Mutating an antibody Fv against a Streptomyces MACPF/C9 protein

The starting design is an antibody Fv modelled against a Streptomyces membrane attack complex component/perforin/complement C9 protein, possibly just one domain of it. All structures and binding effects here are computed predictions, not measurements.

Target: MTYISDLTVLDGTKPDGSDTVPPTGYTKIWVDLNSGAHGDYLYFAYATSSDRKKAITDIQFSVGDKPTPPSGYQPIDTDLNKNTGKHRKAIWALFTRDPIAGGPLTGLRVHAGQAGSTPQPPWFSIDQDLNEGADGDYVRLLYTTS

Starting Fv: VH: QVQLVQSGAEVKKPGSSVKVSCKASGGLIIAFNLSWVRQAPGQGLEWMGWIIPFFETTNYAQKFQGRVIITADESSNTAYMELNSLKSEDTAVYYCAKKLAVRTEGRAGPTAGGFEIWGQGTMVTVSS VL: DIVLTQTPLSLPVSLGDQASISCRSSQSLLDDFGDNSLHWYLQKPGQSPKLLIYKASNRFSGVPDRFSGSGSGTDFTLKISRVEAEDLGVYFCSQTINYKQLTFGAGTKLELK

A model of the two together, with the target as the first chain:
């Protein structure tokens, strides 16, 4: 069984994402987090592990000022809405491996589209537009634990 | 649908131990966050600890640290709570309870959710 | 430990009355993500507790809409708009903000006058 064990953000300058190479052992999710907006070309990349103790158990987003991480949460030090315009809201991802926070994540996807669309099972969405306040698509992180 | 069925009532002498079982059906105990909660006659509820079997982790209330052992057996789909060095004040109904499933209410995290499913309770009487 | 103080301890009612039960916490129950980690249960005589409300204001599946929860931080209220016979029993609040040391209120007995 393979679990999502780490999460990072790649920051690129090309619309097709060709200038963002994930670190060794990471898989890039090929959906721009600023889809449809005029910002940096940002992509999630994740690592996997067969060790259940390395599994990510929860992912949260913070809007606005760079957060002080809650206990057990590790921040990703990249504004997910970077350079998308003057009305944008800065958005920060945090994740934890603490077992009490949730079940182990086994898959991650990014959906760019219209607000309010419901993901198909077994996918769940974190209801946070990662492109908030920008002129672009509604962008969400999807996850599964199955 | 998930159900939790507990072992039957027990009468114990002071100084002895009791082990209460909690068998799950309609779901796999390995995937649960399971707590034990007790209620002395005519009294309120007292949390004893939780187990998260998938991650092989437990946490015990300070009051019971050193006296309580919570375990789970995936093959029998059963959790156990063992309470040692029994005293008369340990006379209570003991419940197992499953924490509300992660993300069923949208946002997860360590502080989310209450106990969505409870076992029927097991009366443990400690008397001479 | 986080102390939850429920008032009143006993609440005599007539069927059809509105009922209101208070839970006051010794510490804020607002978590770092903006959720109040306060939950309500009903225990009918001879039965296990049953979840009514989670995270202060969310009705659990199957709970009638005459039950509502409100409050934030340290002060929380459970309301029953029209008490029915099946609502009689003991109501408990519980906190999970300290997920390594969960606590319950002492209970409020809803009983007929």
């Amino acid at each position: 069984m393979t679990y999502i064990s780490d999460l990072t953000v790649l920051d690129g300058t090309k619309p097709d994402g060709s200038d963002t190479v994930p670190p060794t052992g990471y898989t890039k999710i090929w959906v721009d987090l600023n889809s449809g907006a005029h910002g940096d070309y940002l992509y999630f990349a994740y690592a996997t592990s067969s060790d259940r103790k390395k599994a990510i158990t929860d992912i949260q987003f913070s809007v606005g000022d760079k957060p002080t991480p809650p206990s057990g949460y590790q921040p990703i030090d990249t504004d997910l809405n970077k350079n998308t315009g003057k009305h944008r809201k800065a958005i920060w991802a945090l994740f934890t491996r603490d077992p009490i926070a949730g079940g182990p994540l086994t898959g991650l996807r990014v959906h760019a589209g219209q607000a309010g669309s419901t993901p198909q099972p077994p996918w769940f969405s974190i209801d946070q537009d990662l492109n908030e306040g920008a002129d672009g698509d509604y962008v969400r992180l999807l996850y599964t634990t199955s | 649908q998930v159900q939790l069925v507990q072992s039957g009532a027990e009468v114990k002498k002071p100084g002895s131990s009791v082990k209460v079982s909690c068998k799950a059906s309609g779901g796999l105990i390995i995937a649960f966050n399971l707590s034990w909660v007790r209620q002395a006659p005519g009294q309120g509820l007292e949390w004893m600890g939780w187990i998260i079997p998938f991650f092989e982790t437990t946490n015990y209330a300070q009051k019971f640290q050193g006296r309580v052992i919570i375990t789970a057996d995936e093959s029998s789909n059963t959790a156990y709570m063992e309470l040692n060095s029994l005293k008369s004040e340990d006379t209570a109904v003991y419940y197992c309870a499953k924490k509300l499933a992660v993300r069923t209410e949208g946002r997860a995290g360590p502080t989310a959710g209450g106990f969505e499913i409870w076992g029927q309770g097991t009366m443990v009487t400690v008397s001479s | 430990d986080i102390v939850l103080t429920q008032t009143p301890l006993s609440l005599p009612v007539s069927l059809g009355d509105q009922a209101s039960i208070s839970c006051r916490s010794s510490q804020s129950l607002l978590d770092d993500f903006g959720d109040n980690s306060l939950h309500w249960y009903l225990q009918k005589p001879g039965q296990s507790p049953k979840l009514l409300i989670y995270k202060a204001s969310n009705r659990f599946s199957g709970v009638p809409d005459r039950f509502s929860g409100s409050g934030s931080g340290t002060d929380f209220t459970l309301k029953i708009s029209r008490v029915e016979a099946e609502d009689l029993g003991v109501y408990f609040c519980s906190q999970t903000i300290n997920y390594k040391q969960l606590t319950f209120g002492a209970g409020t007995k809803l009983e007929l006058k």

Numbering runs sequentially along each chain. H: and L: mark the heavy and light chains, and unprefixed residues belong to the target. In CDR-H2, H:W50, H:I52, H:F54 and H:F55 cover a patch including R52, P99, I100 and P104. CDR-H3 reaches Q60, A101 and Y143. From the light chain, L:F33 rests against Q60, P70 and Y73, and L:Y99 against I100.

1. H:V102->L + L:F33->R makes predicted binding much weaker. H:V102 in CDR-H3 has no lasting contact, while L:F33 in CDR-L1 lies against Q60, P70 and Y73. Trading that ring for a flexible charge is the likelier cause, but the variant cannot be placed reliably on the target.

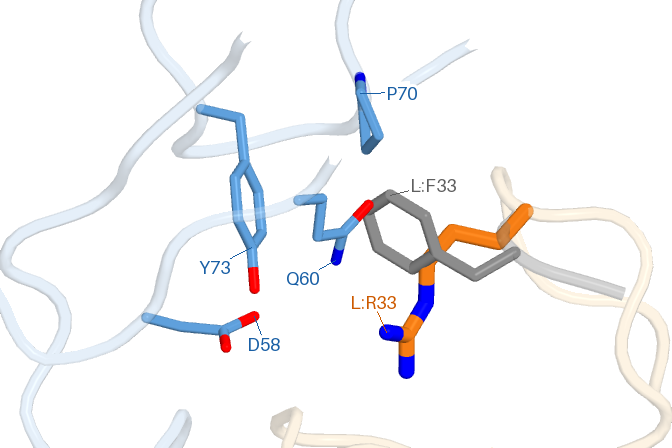
L:F33->R near D58, Q60, P70 and Y73, with the old side chain gray, the new one orange and target residues blue. Here and below, any dashes link polar atoms that lie close in one sampled model; some don't hold up in repeat predictions, and the text doesn't count them.

2. H:E105->G + H:G106->S leaves predicted binding about the same. Neither CDR-H3 position holds the target beforehand. Afterwards H:G105 only grazes S125 and D127, H:S106 stays free, and H:P110 picks up Y73. The starting design remains the current lead.

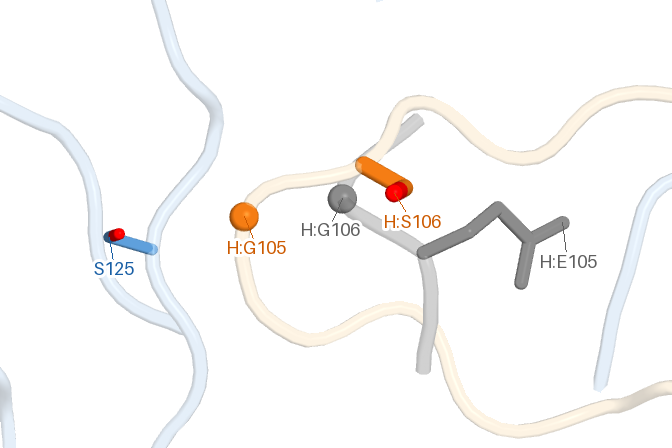
H:E105->G + H:G106->S near S125, with the old binder laid onto the new pose.

3. With H:F54->Y + L:F33->I, predicted binding is far weaker. H:F54 sits against Y3, R52 and P104, where an added hydroxyl may not fit, and isoleucine lacks the flat face of L:F33. No dependable pose emerges to separate the two effects.

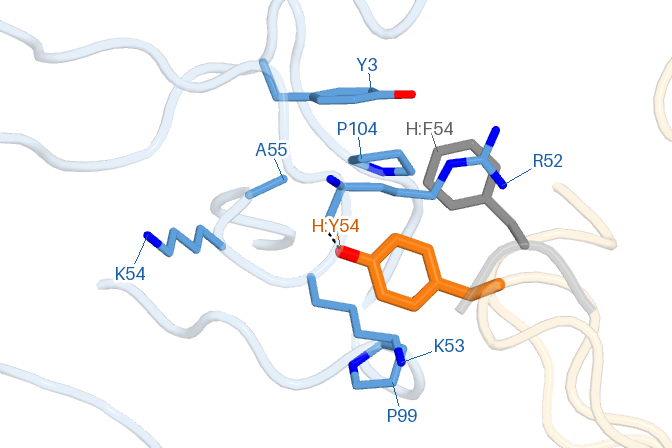
H:F54->Y among Y3, R52, K53, K54, A55, P99 and P104.

4. H:F54->L + L:F33->K also gives much weaker predicted binding. Both rings go at once: leucine offers less surface to Y3, R52 and P104, and lysine brings a charge to P70 and Y73. Either could matter, and the placement is uncertain.

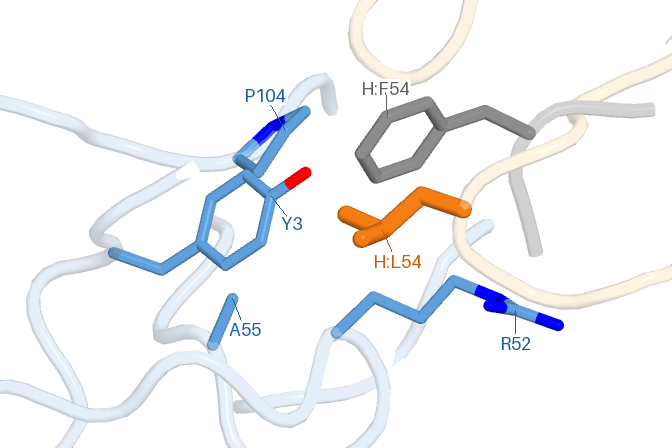
H:F54->L beside Y3, R52, A55 and P104.

5. For H:A108->S + L:Y99->R, predicted binding is weaker. L:R99 in CDR-L3 keeps the I100 contact and adds a salt bridge to D98, while H:I30 and H:E74 engage R52. However, the backbone hydrogen bonds from H:A108 to Q60, H:G109 to A101 and H:F54 to R52 disappear, as does the H:P110 contact with I100. The new charge pairs apparently fail to make up for that.

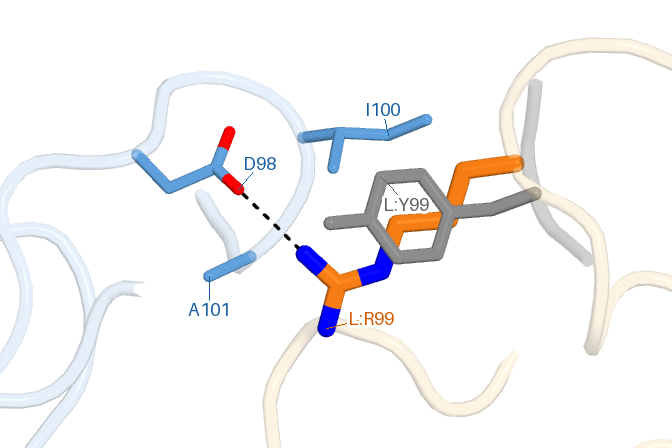
L:Y99->R with D98, I100 and A101.

6. Predicted binding is much weaker with H:A108->H + L:F33->S. Histidine adds bulk where the CDR-H3 backbone bonds to Q60, and serine is too small to cover P70 and Y73. Both are plausible causes, with no trustworthy pose to check them against.

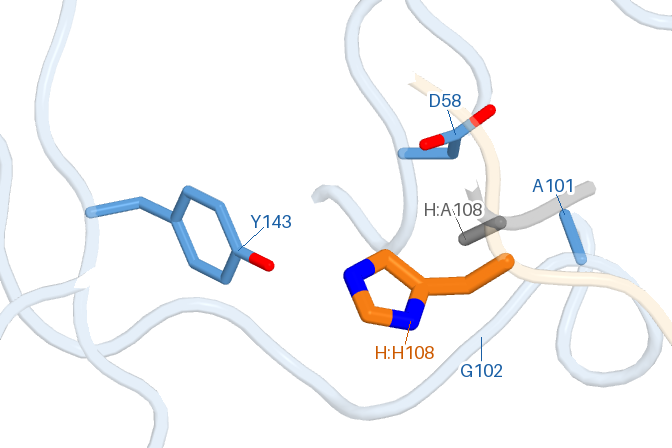
H:A108->H near D58, A101, G102 and Y143.

7. H:I30->L + H:A31->F makes predicted binding stronger. These CDR-H1 positions previously have no lasting contact. Now H:L30 leans on R52 and H:F31 covers P104 and S146, although H:F55 gives up P104. Rings stack well against proline, so a wider nonpolar footprint probably explains the gain. Both mutations enter the current lead.

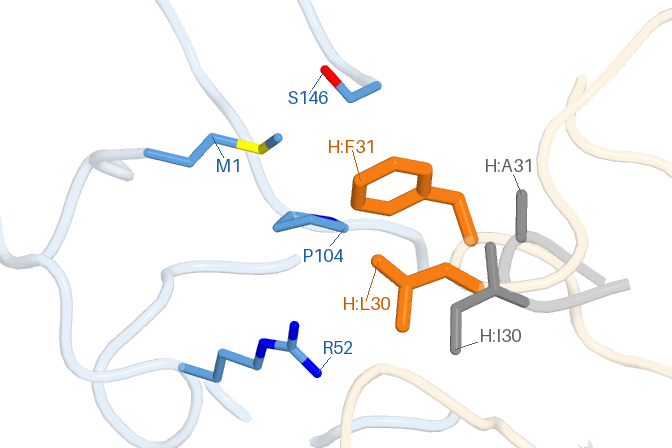
H:I30->L + H:A31->F with M1, R52, P104 and S146.

8. H:F31->L + H:F55->L + H:G109->D leaves predicted binding far weaker. The leucines replace one ring on P104 and S146 and another on R52, T57 and P99. Aspartate adds charge where glycine bonds backbone to backbone with A101. The complex is too uncertain to single out a cause.

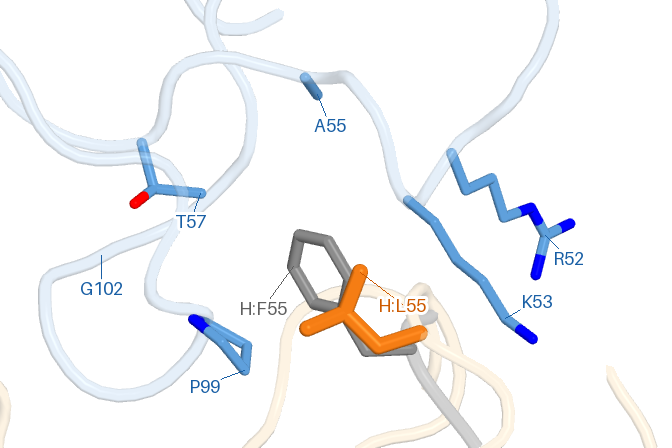
H:F55->L among R52, K53, A55, T57, P99 and G102.

9. With H:I52->A + L:F33->V, predicted binding is again much weaker. H:I52 in CDR-H2 lies against P99 and I100, and L:F33 against Q60, P70 and Y73. Shrinking both presumably leaves gaps, though no reliable pose shows them.

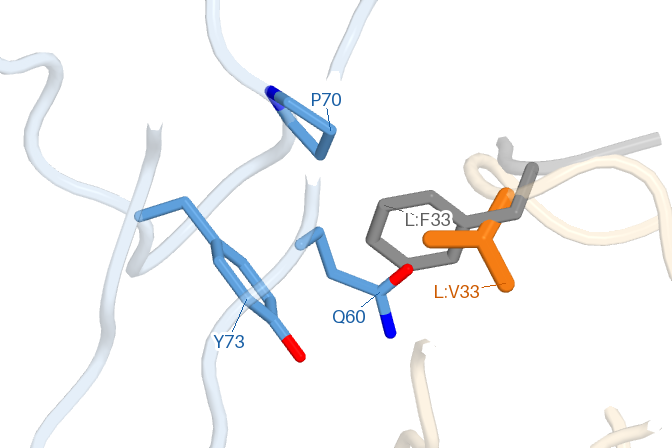
L:F33->V near Q60, P70 and Y73, with the variant laid onto the earlier design's pose.

10. H:N33->F + H:K99->R + H:T104->G gives much stronger predicted binding. H:K99 only brushes I100, whereas H:R99 hydrogen bonds to its backbone, plausibly through arginine's longer reach. H:F33 is as marginal on I100 as the asparagine, and H:G104 drops the threonine's F124 contact. L:D32 gains a hydrogen bond to the S71 backbone, while H:A108 releases Q60, H:G109 releases A101 and H:P110 releases I100. CDR-H3 seems to reseat, and no single mutation can claim the gain. All three are carried forward.

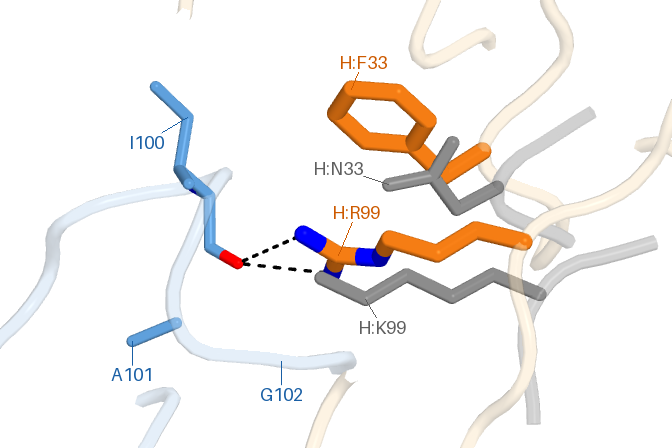
H:K99->R + H:N33->F beside I100, A101 and G102.

11. Predicted binding turns far weaker with H:F33->S + H:G109->D + L:D32->S, and the pose is unresolved. The H:G109 backbone now bonds to D58, so aspartate could bring like charges together. Serine may also be too short to keep the hold of L:D32 on P70 and S71. H:F33 has little direct contact to lose.

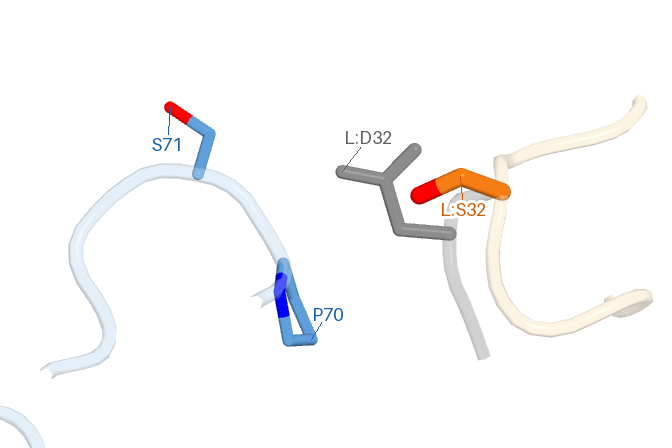
L:D32->S near P70 and S71, with the variant laid onto the earlier design's pose.

12. H:F54->W + H:F55->L + H:R107->N makes predicted binding much weaker. Tryptophan may crowd Y3, R52 and P104, leucine may underfill the site on R52, K53, T57 and P99, and asparagine removes a positive charge beside D58 and Q60. Without a dependable pose, these remain guesses.

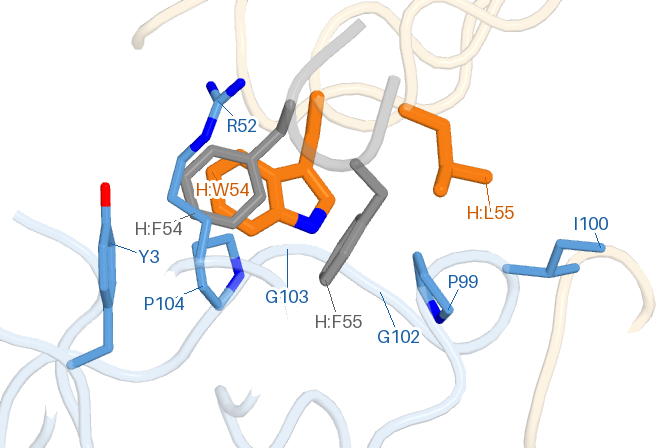
H:F54->W + H:F55->L with Y3, R52, P99, I100, G102, G103 and P104.

13. For H:E105->G + L:S57->F, predicted binding is stronger. Unlike the glutamate, H:G105 forms a backbone-to-backbone hydrogen bond with D127, and H:R103 gains T145. CDR-L1 lets go of P70 and S71. The CDR-L2 position makes no lasting contact as either serine or phenylalanine. Glycine may let the loop approach acidic D127, but it brings no gain in variant 2, so any benefit seems to depend on context. Both mutations join the current lead.

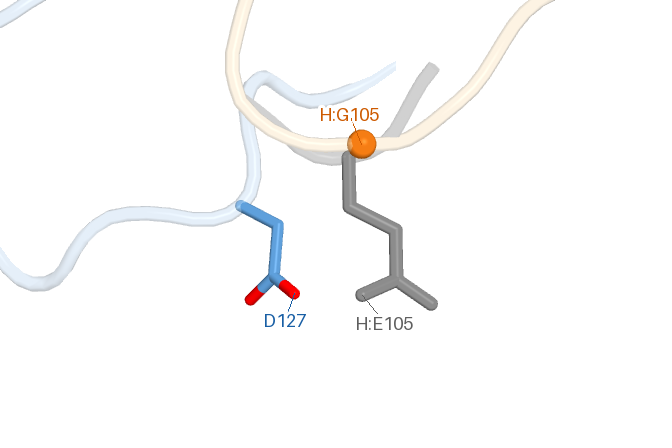
H:E105->G next to D127.

14. H:F33->W + H:R99->I gives weaker predicted binding. Tryptophan makes real contact with I100, but the isoleucine side chain cannot donate arginine's hydrogen bond to that backbone. H:F55 also slips off R52 and K53, and L:F33 off Y73. The extra nonpolar contact apparently does not repay these losses.

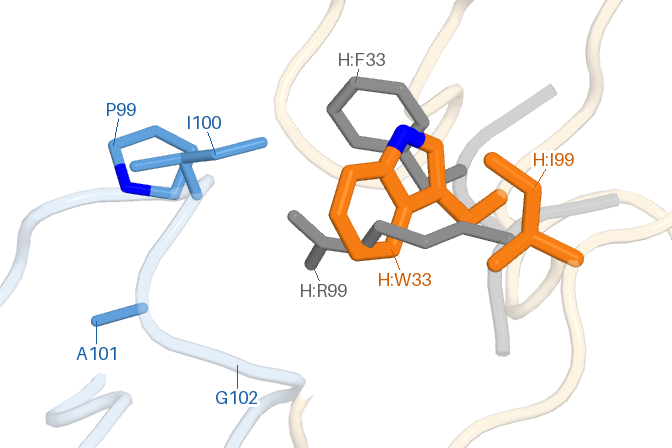
H:R99->I + H:F33->W with P99, I100, A101 and G102.

15. With H:F54->L + L:Y99->F, predicted binding is far weaker. Leucine keeps R52 and P104 and adds a backbone hydrogen bond to R52, but misses Y3 and A55. H:F31 loses S146 and framework H:E74 loses its R52 salt bridge, while L:F33 regains P70. Since L:F99 still meets I100, the smaller CDR-H2 residue is the likelier cause, though it is not isolated.

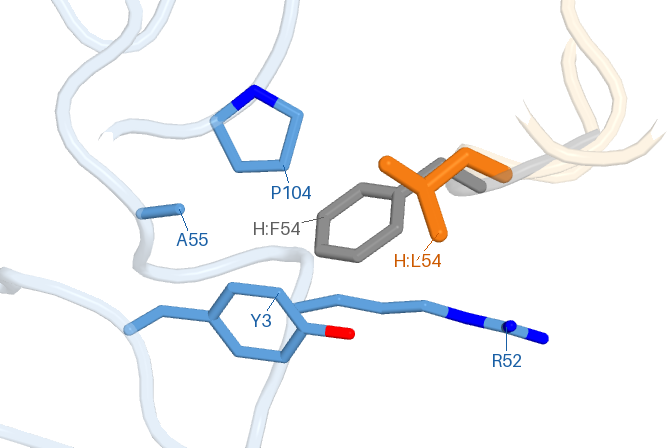
H:F54->L against Y3, R52, A55 and P104.

16. Predicted binding is much weaker for H:F54->Y + H:A108->K, with no reliable placement. In the current lead, H:A108 nestles among D58, I59, L105, I126 and Y143, its backbone bonding to D58, I59 and Y143. Lysine probably cannot fit there, and tyrosine again adds a hydroxyl near Y3 and P104.

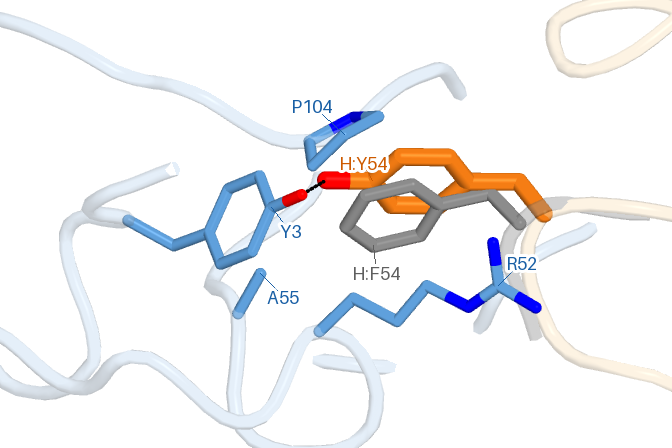
H:F54->Y beside Y3, R52, A55 and P104.

17. H:F55->Y + H:R103->N results in far weaker predicted binding. H:F55 is enclosed by R52, K53, A55, T57 and P99, perhaps too closely for a hydroxyl. Asparagine probably cannot reach F124 and T145 as H:R103 does. The uncertain pose leaves both explanations open.

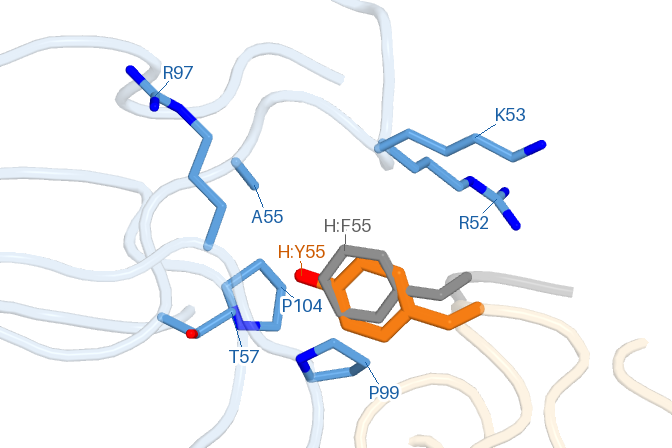
H:F55->Y among R52, K53, A55, T57, R97, P99 and P104.

The best design is variant 13, with much stronger predicted binding than the start and a confidently modelled interface. It carries H:I30->L + H:A31->F + H:N33->F + H:K99->R + H:T104->G + H:E105->G + L:S57->F.

Final Fv: VH: QVQLVQSGAEVKKPGSSVKVSCKASGGLILFFFLSWVRQAPGQGLEWMGWIIPFFETTNYAQKFQGRVIITADESSNTAYMELNSLKSEDTAVYYCAKRLAVRGGGRAGPTAGGFEIWGQGTMVTVSS VL: DIVLTQTPLSLPVSLGDQASISCRSSQSLLDDFGDNSLHWYLQKPGQSPKLLIYKAFNRFSGVPDRFSGSGSGTDFTLKISRVEAEDLGVYFCSQTINYKQLTFGAGTKLELK

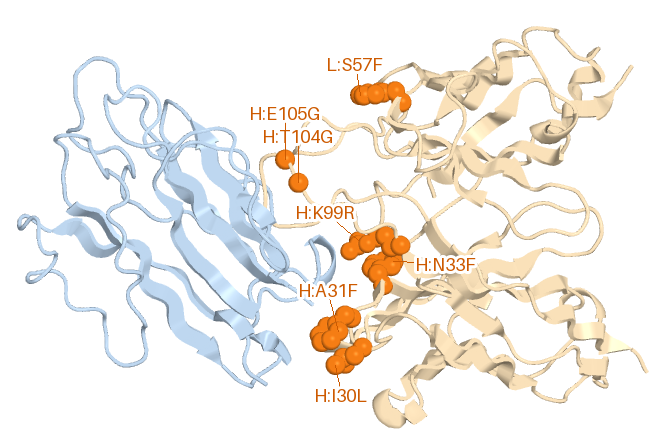
The final complex, with the target pale blue, the binder pale orange and side chains that differ from the start as orange spheres.

For this target, the predictions favor nonpolar cover over R52, P99 and P104, supplied by H:L30, H:F31, H:I52, H:F54 and H:F55. Around I100 they favor the rings of H:W50 and L:Y99, plus a long donor, H:R99, for its backbone. L:F33 provides a ring for Q60 and Y73. In CDR-H3, small H:G105, H:A108 and H:G109 let the backbone bond to D127, I59, Y143 and D58, while H:R103 reaches F124 and T145. Salt bridges pair H:R107 with D58 and H:E74 with R52.

The predictions argue against replacing H:F54, H:F55 or L:F33, even with another ring in the heavy-chain cases, and against enlarging H:A108 or putting an acid at H:G109. Every variant combines mutations, so these preferences are inferred from recurring patterns rather than isolated effects.